Target, a PemK-like, MazF-like toxin of a type II toxin-antitoxin system from Haloferacales (possibly one domain of the protein): MLLEQGAIIWAVDPFKDNGEGRPWLVIGNSEAPFHGEQYICLALTSKTYHDEALPLREDDYDDAPLSMQSHIMPWSVATIERKDIERYVTAVGRHPLEKALERLGRYIDIDD

Starting nanobody, numbered sequentially rather than by an antibody scheme: EVQLVESGGGLVQAGGSLRLSCVASGIIVGLRILAWYRQPPGNERDWVATIMNRKLEYADSVKGRFTVSRDNAKNTLYLQMNSLEPEDTATYYCWDFSLDIWGQGTLVTVSS

Predicted complex (target, then binder):
């Protein structure tokens, strides 16, 4: 069984030592090494503190919307291990996923 | 310690119905990504159905006949099996996605 690209999961935050979870957007595709045991993800936040965060609207979800207005942080990349995934929350459609990947691509392009 | 215990298997005639239970301890069923698998005699385990929060997925072979549900008060996952066919004969297991743990299984035999 594999989680699909665009899934929103609740999983341990690897940048926190306290084992707390947070929501993550699965962006990794089936070509990534170890796909299924590890998932490349972007963090979500319910707070808007940066103009580059991408707001999720009700029509961006393929399933029920999140209860709080949420934003994708396209700079906040992590590889999440399957064992650290606590639950599946919902999913987004193709459009918000494409926007997030385009934005991330701008950040990791080669500097002049 | 996390445990999954299946029950409710038995002998049933083709066209009949049966409800399987998976009682969990050490986890909260309502928060987990859980699945039903089955192992026909002499064969490998096959995926049957998955519950991810509000999202339900079914193998094509059982779609429309089987329904997954849960009762959070009893911390129990269910598989309602209707219109049973001899091909549904198997040992049925519940499984936790993240912990990769299985119950001991419950045998379902569907006679012609």
């Amino acid at each position: 069984m594999l989680l699909e690209q665009g899934a929103i999961i609740w999983a341990v935050d690897p940048f926190k030592d306290n084992g707390e979870g947070r929501p993550w957007l699965v962006i990794g595709n089936s070509e990534a090494p170890f796909h299924g045991e590890q998932y490349i993800c972007l963090a979500l936040t319910s707070k808007t503190y940066h103009d580059e965060a991408l707001p999720l609207r009700e029509d961006d979800y393929d399933d029920a919307p999140l209860s709080m207005q949420s934003h994708i942080m396209p700079w906040s990349v992590a590889t999440i291990e399957r064992k650290d995934i606590e639950r599946y929350v919902t999913a987004v459609g193709r459009h918000p996923l494409e926007k997030a990947l385009e934005r991330l691509g701008r950040y990791i392009d080669i500097d002049d | 310690e996390v445990q999954l215990v299946e029950s409710g298997g038995g002998l049933v005639q083709a066209g009949g119905s049966l409800r399987l239970s998976c009682v969990a301890s050490g986890i909260i069923v309502g928060l987990r990504i859980l699945a039903w698998y089955r192992q026909p005699p002499g064969n490998e385990r096959d995926w049957v159905a998955t519950i991810m929060n509000r999202k339900l997925e079914y193998a094509d072979s059982v779609k429309g006949r089987f329904t997954v549900s849960r009762d959070n008060a009893k911390n129990t996952l269910y598989l309602q099996m209707n219109s049973l066919e001899p091909e549904d004969t198997a040992t049925y297991y519940c499984w936790d996605f993240s912990l990769d743990i299985w119950g001991q299984g419950t045998l379902v035999t569907v006679s012609s």

All structures here were computed, and every statement about binding is a prediction drawn from their interfaces, not a measurement.

## Variant 1: CDR1 and CDR3

The first variant combined the nanobody substitutions L31->K and R32->K in CDR1 with S98->W in CDR3, and was predicted to bind worse than the start. It added a positive charge and a large aromatic ring, but neither sequence could be placed reliably on the toxin, so no contact explained the difference. The start remained the working design.

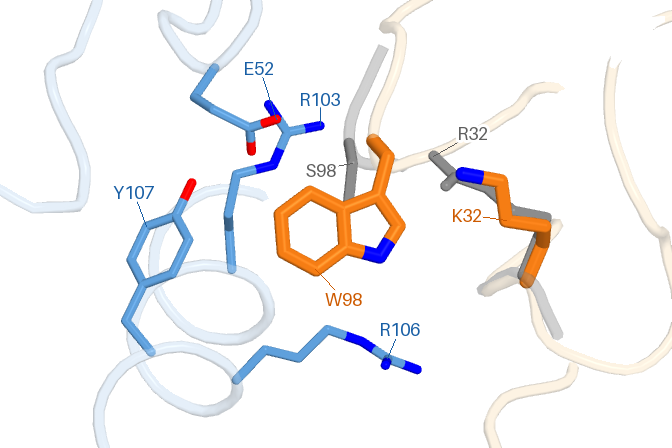
S98->W and R32->K near toxin E52, R103, R106 and Y107, with the old binder laid onto the new pose; old side chains are gray, new ones orange and target residues blue. Only one of the repeated predictions is pictured each time, with dashes for its possible hydrogen bonds; the discussion ignores those that don't recur across predictions.

## Variant 2: all three loops

With R32->L, K55->V in CDR2 and F97->W in CDR3, the nanobody was predicted to bind worse. Hydrophobic side chains replaced two positive charges, and the ring at 97 grew. The binding position remained uncertain, and the variant was set aside.

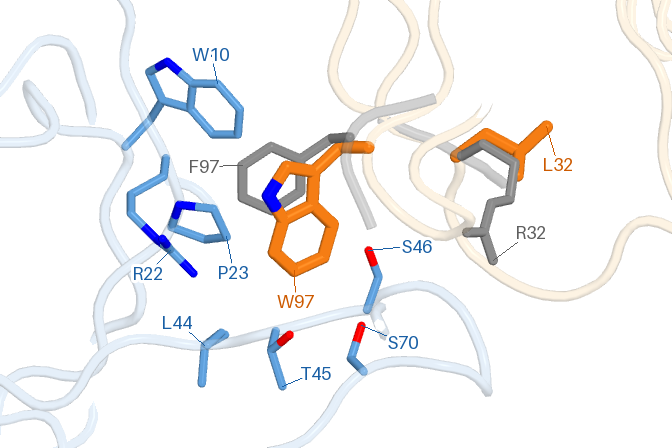
F97->W and R32->L near toxin W10, R22, P23 and L44, with the old binder laid onto the new pose.

## Variant 3: position 31

L31->W alone left predicted binding about the same. Exchanging a branched aliphatic side chain for a broad indole ring did not establish a definite interface, and leucine was kept.

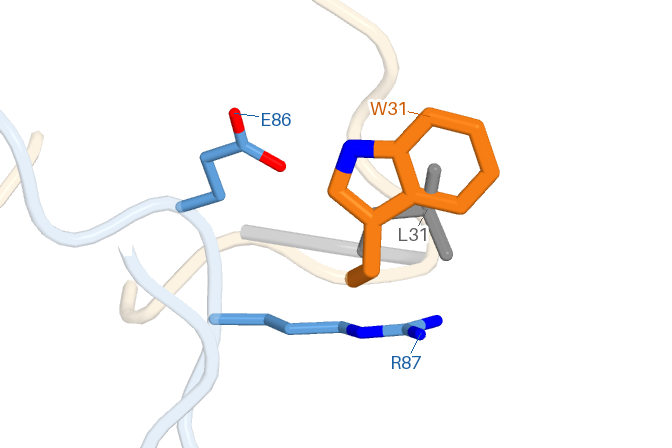
L31->W with toxin E86 and R87.

## Variant 4: position 33

The variant carrying only I33->V, in CDR1, was predicted to bind worse. The side chain became one carbon shorter, but without a dependable placement the decline could not be traced to a toxin residue. Isoleucine stayed in the working design.

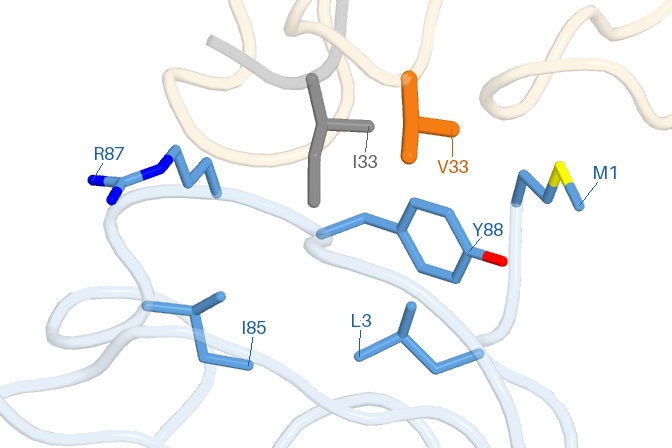
I33->V with toxin M1, L3, I85, R87 and Y88.

## Variant 5: positions 32, 53 and 97

Worse binding was predicted for R32->Q, N53->D and F97->I together. They made CDR1 and CDR2 more negative and took the aromatic ring out of CDR3. The complex was still poorly defined, and none was retained.

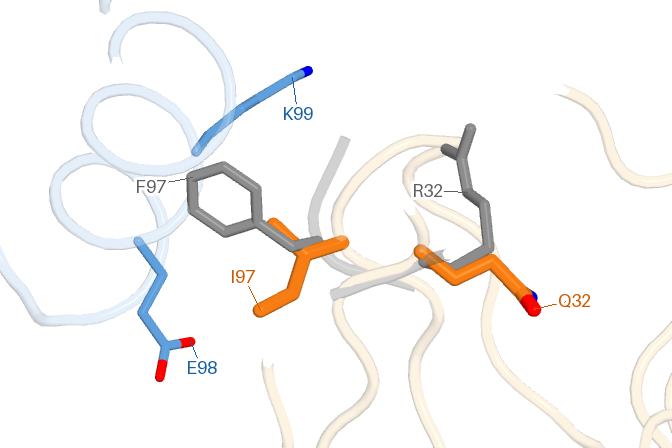
F97->I and R32->Q near toxin E98 and K99, with the old binder laid onto the new pose.

## Variant 6: positions 33, 97 and 98

I33->F, F97->M and S98->T gave a nanobody predicted to bind worse. CDR1 gained a ring, while CDR3 traded its ring for a flexible chain beside a newly branched residue. No trustworthy contacts emerged, and the working design was unchanged.

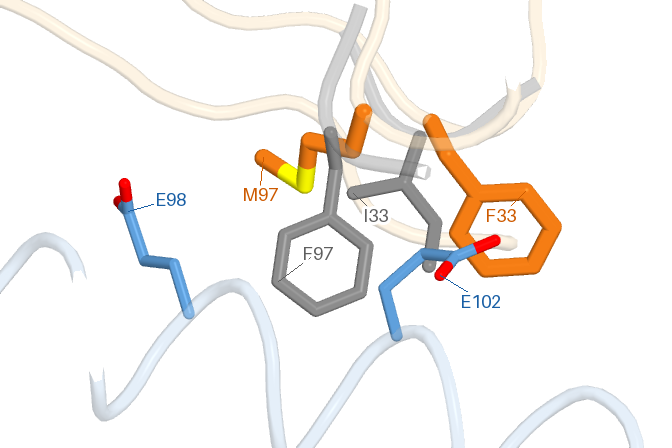
F97->M and I33->F near toxin E98 and E102, with the old binder laid onto the new pose.

## Variant 7: positions 32, 54 and 98

The combination of R32->H, R54->Y in CDR2 and S98->E was predicted to bind worse. Removing two arginines and adding a glutamate shifted the loops' charge considerably without settling where they met the toxin. It was discarded.

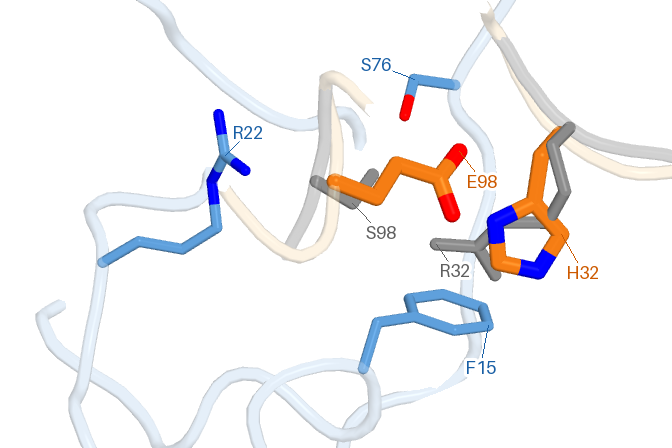
S98->E and R32->H near toxin F15, R22 and S76, with the old binder laid onto the new pose.

## Variant 8: positions 32, 33 and 97

For R32->L, I33->V and F97->L, the prediction was worse binding. All three sites now held aliphatic side chains, which can fill hydrophobic hollows, but no such fit could be identified with confidence. They were dropped.

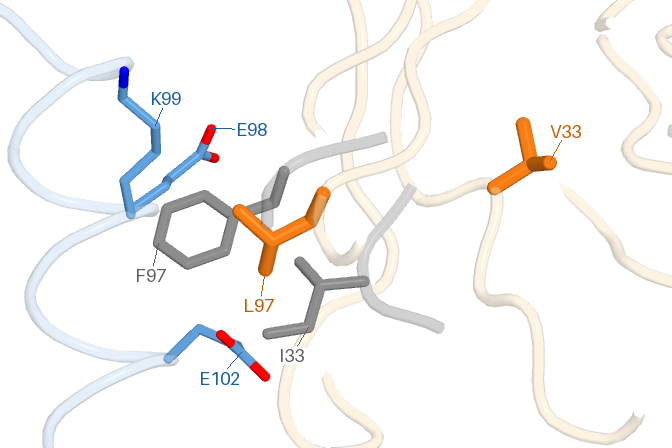
F97->L and I33->V near toxin E98, K99 and E102, with the old binder laid onto the new pose.

## Variant 9: positions 31, 33 and 55

A variant with L31->K, I33->Y and K55->F was predicted to bind worse. It moved a positive charge from CDR2 to CDR1 and put a ring in each loop. Its orientation on the toxin was unresolved, so the starting sequence remained the working design.

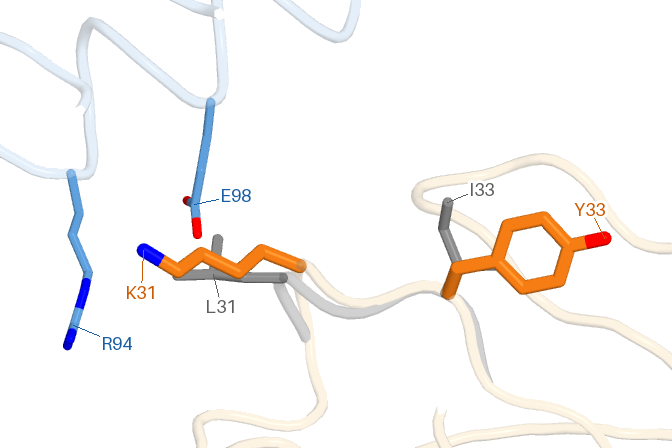
I33->Y and L31->K near toxin R94 and E98, with the old binder laid onto the new pose.

## Variant 10: positions 31, 53 and 97

With L31->Q, N53->G and F97->W, the nanobody was predicted to bind better, and this variant became the working design. A defined interface appeared for the first time. Nanobody W97 lay against toxin M1, L3, Y39, R82 and I85. Its side chain donated a hydrogen bond to the backbone of M1, and its own backbone bonded to R82. In the other loops, Q31 rested against toxin R87, and G53 grazed toxin Y88.

Tryptophan plausibly suited this patch because it combines a wide hydrophobic face with a ring NH, which phenylalanine lacks. Yet F97->W had also been present in variant 2, so it was not sufficient in every setting, and the gain belonged to the three substitutions together.

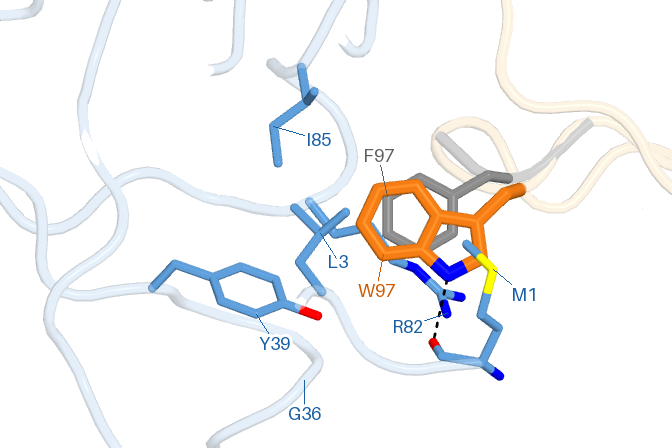
F97->W with toxin M1, L3, G36, Y39, R82 and I85.

## Variant 11: positions 30, 33 and 54

Adding G30->E in CDR1, I33->V and R54->Y produced a variant predicted to bind far better, and all three were carried forward. The new side chains themselves did little that was visible. Where G30 had lacked a steady partner, E30 just reached toxin R87. V33 kept the isoleucine's contact with toxin M1 but lost that with Y88. Y54 gave up the arginine's salt bridge to toxin D63 and only brushed V89.

Elsewhere, nanobody Q31 gained a backbone-to-backbone hydrogen bond with Y88, which lies in a toxin strand. S98 exchanged its packing against toxin R82 and I85 for hydrogen bonds to the backbones of R82 and K83, while R32 lost its bond to the backbone of toxin E86. The loops may have seated more closely along the strand. No single substitution could be credited, especially as I33->V and R54->Y had each appeared in earlier variants predicted to bind worse.

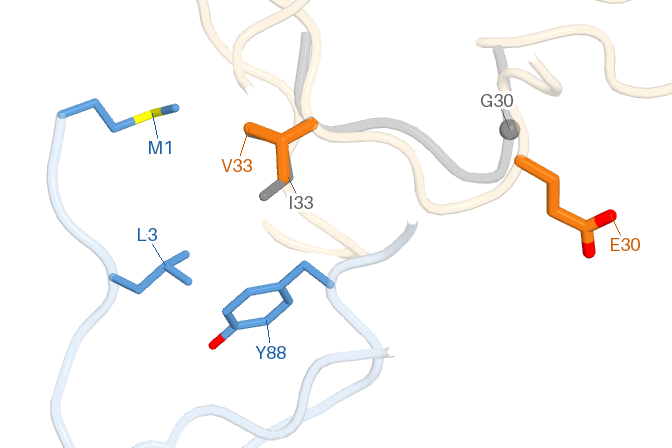
I33->V and G30->E with toxin M1, L3 and Y88.

## Variant 12: position 98

S98->A on its own was predicted to bind better and joined the working design. The serine had hydrogen-bonded to the backbones of toxin R82, K83 and I85, at and just beyond a helix, whereas alanine met these residues only lightly. The contacts therefore did not explain the gain. One possibility is that the hydroxyl's bonds did not repay the cost of shedding water, and that a smaller side chain sat more easily next to W97.

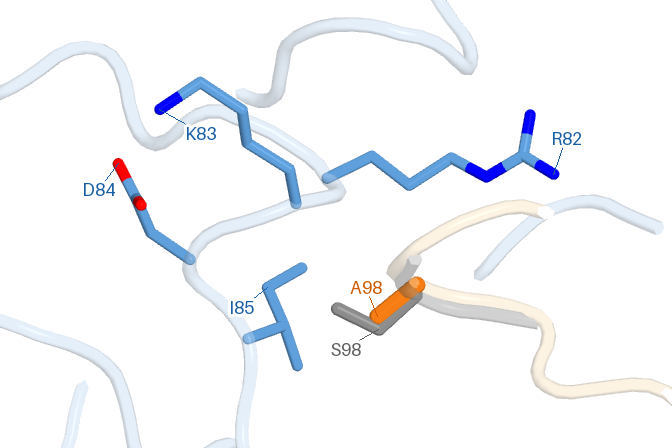
S98->A with toxin R82, K83, D84 and I85.

## Variant 13: positions 32, 33 and 53

Far worse binding was predicted after R32->P, V33->K and G53->T, and they were rejected. R32 had skimmed toxin I85 and E86, V33 had leaned on M1, and G53 had lain near Y88. The variant no longer had a reliable binding position. Proline could have distorted CDR1, lysine put a charge at a hydrophobic contact, and threonine may have restricted CDR2, but these effects could not be separated.

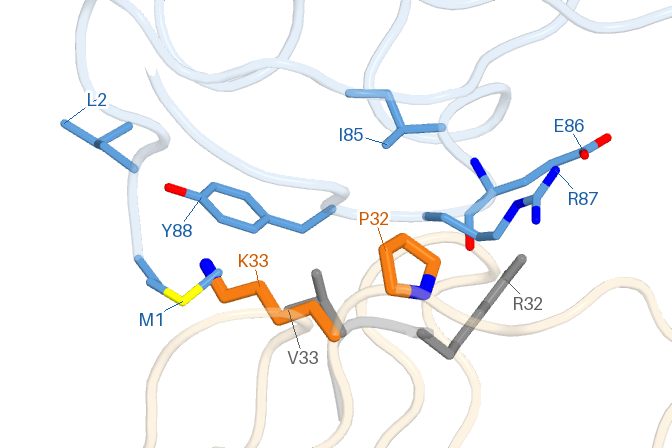
R32->P and V33->K near toxin M1, I85, E86, R87 and Y88, with the variant laid onto the earlier design's pose.

## Variant 14: positions 31, 33 and 97

The variant with Q31->K, V33->I and W97->F was predicted to bind far worse and was not kept. It still occupied the same site. K31 preserved the contact with toxin R87 and the backbone bond to Y88, and I33 reached Y88 as well as M1. F97 retained much of the tryptophan's packing and its backbone bond to toxin R82, but lost I85 and the hydrogen bond to M1. Nanobody W95 gained contact with M1, while L99 came away from toxin K83.

The smaller ring, with no NH to offer, was a plausible cause. Placing lysine beside the positive R87 may also have contributed.

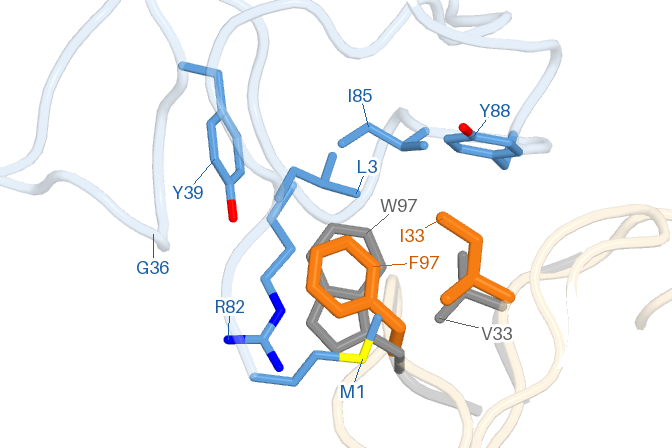
W97->F and V33->I with toxin M1, L3, Y39, R82, I85 and Y88.

## Variant 15: positions 53, 55 and 97

G53->F, K55->N and W97->F together were predicted to bind far worse, so the working design stood. The complex became too uncertain to read. The substitutions had put bulk near toxin Y88, shortened the lysine that hydrogen-bonded to it, and again removed the indole beside M1. Both flanks of the interface may have been disturbed at once.

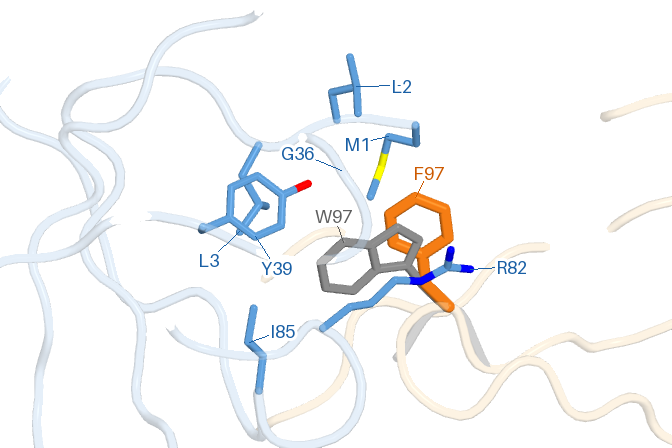
W97->F near toxin M1, L3, Y39, R82 and I85, with the variant laid onto the earlier design's pose.

## Variant 16: positions 32, 55 and 99

With R32->K, K55->R and L99->I in CDR3, the nanobody was predicted to bind far worse. These discarded substitutions conserved charge and hydrophobicity, yet the defined interface disappeared. K55 had bonded to toxin Y88, and L99 had nestled against K83. Shape may have mattered here, since arginine ends in a broader group than lysine and isoleucine branches nearer the backbone than leucine, although a role for position 32 could not be excluded.

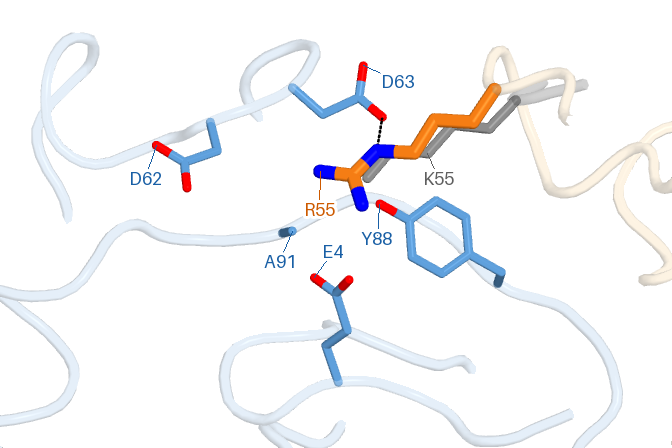
K55->R with toxin E4, D62, D63, Y88 and A91.

## Variant 17: position 50

Predicted binding was essentially unchanged by T50->H in CDR2. Histidine met toxin M1 as threonine had, while nanobody M52 lost its own contact with M1. The larger ring seemed to redistribute the packing around that methionine without improving it, and threonine was retained.

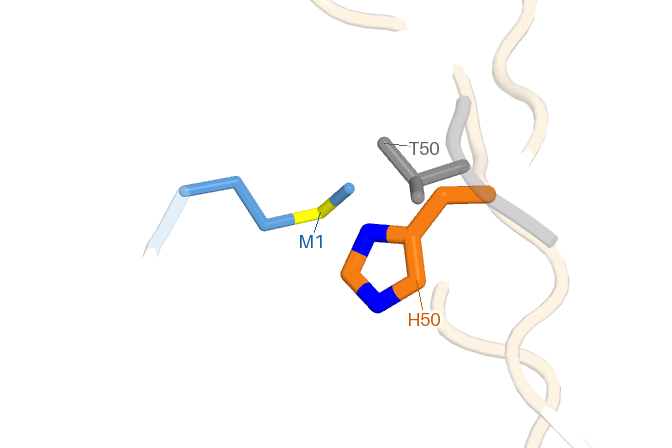
T50->H with toxin M1.

## Variant 18: positions 53, 99 and 100

G53->Q, L99->S and D100->Y yielded a variant predicted to bind far worse, which was set aside. No dependable arrangement remained. Serine lacked the hydrophobic bulk that L99 had laid against toxin K83, and tyrosine removed a negative charge from the fringe of toxin R82. Either could have mattered, as could giving position 53 a side chain near toxin Y88.

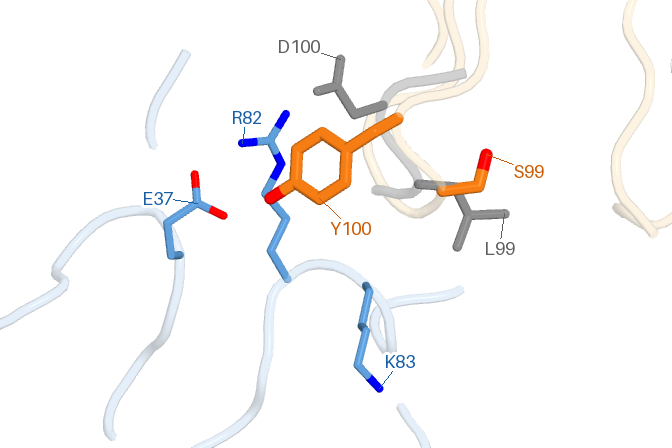
D100->Y and L99->S near toxin E37, R82 and K83, with the variant laid onto the earlier design's pose.

## Variant 19: positions 52, 53 and 100

The nanobody carrying M52->D, G53->E and D100->S was predicted to bind far worse and was rejected. It could not be positioned with confidence. M52 had spanned toxin M1 and Y88, and a short, charged aspartate was probably a poor match for those largely nonpolar surfaces. The neighbouring glutamate added further charge, while serine removed the acid near toxin R82.

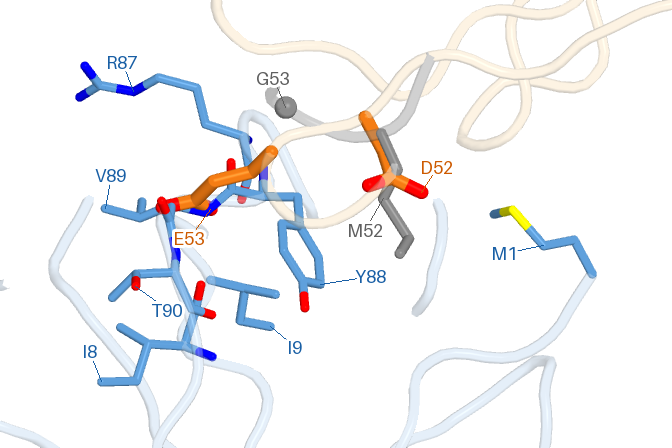
M52->D and G53->E near toxin M1, R87, Y88 and V89, with the variant laid onto the earlier design's pose.

## What the predictions favor

The best design overall was variant 12, carrying G30->E, L31->Q, I33->V, N53->G, R54->Y, F97->W and S98->A. It was predicted to bind far better than the start, with moderate confidence in its modelled interface.

Final sequence: EVQLVESGGGLVQAGGSLRLSCVASGIIVEQRVLAWYRQPPGNERDWVATIMGYKLEYADSVKGRFTVSRDNAKNTLYLQMNSLEPEDTATYYCWDWALDIWGQGTLVTVSS

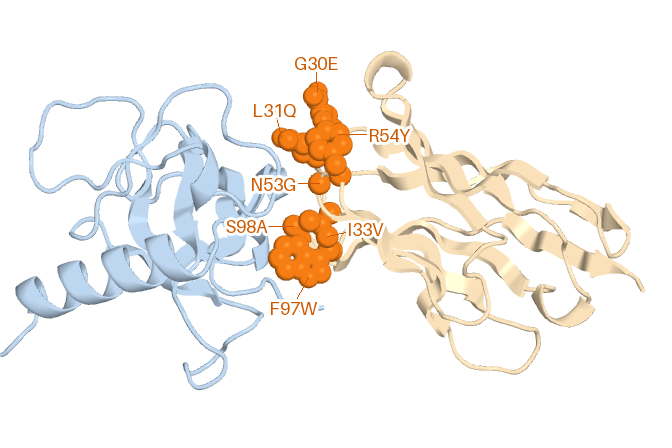
The whole final complex, with the toxin pale blue, the nanobody pale orange and side chains that differ from the start as orange spheres.

The predictions favored a binder that surrounded the toxin's N-terminal M1 and engaged the stretch from R82 to Y88. At nanobody position 97 they favored tryptophan, which covered toxin M1, L3, Y39, R82 and I85 and hydrogen-bonded to the M1 backbone. Beside it, they preferred a small alanine to serine at 98, with leucine at 99 against toxin K83. Modest or flexible side chains at nanobody V33, T50 and M52 completed the packing around M1, and histidine at 50 brought no advantage. Toxin Y88 was held by the backbone of Q31, the hydrophobic side chain of M52 and a hydrogen bond from K55.

The changes to avoid were less certain, because they came in combinations. Large predicted losses accompanied phenylalanine at 97, charged residues at 33 or 52, every tested replacement of G53, and replacements of R32, K55, L99 or D100, including the conservative ones. Keeping a salt bridge to toxin D63, or hydrogen bonds from the side chain at 98, was not necessary for better predicted binding.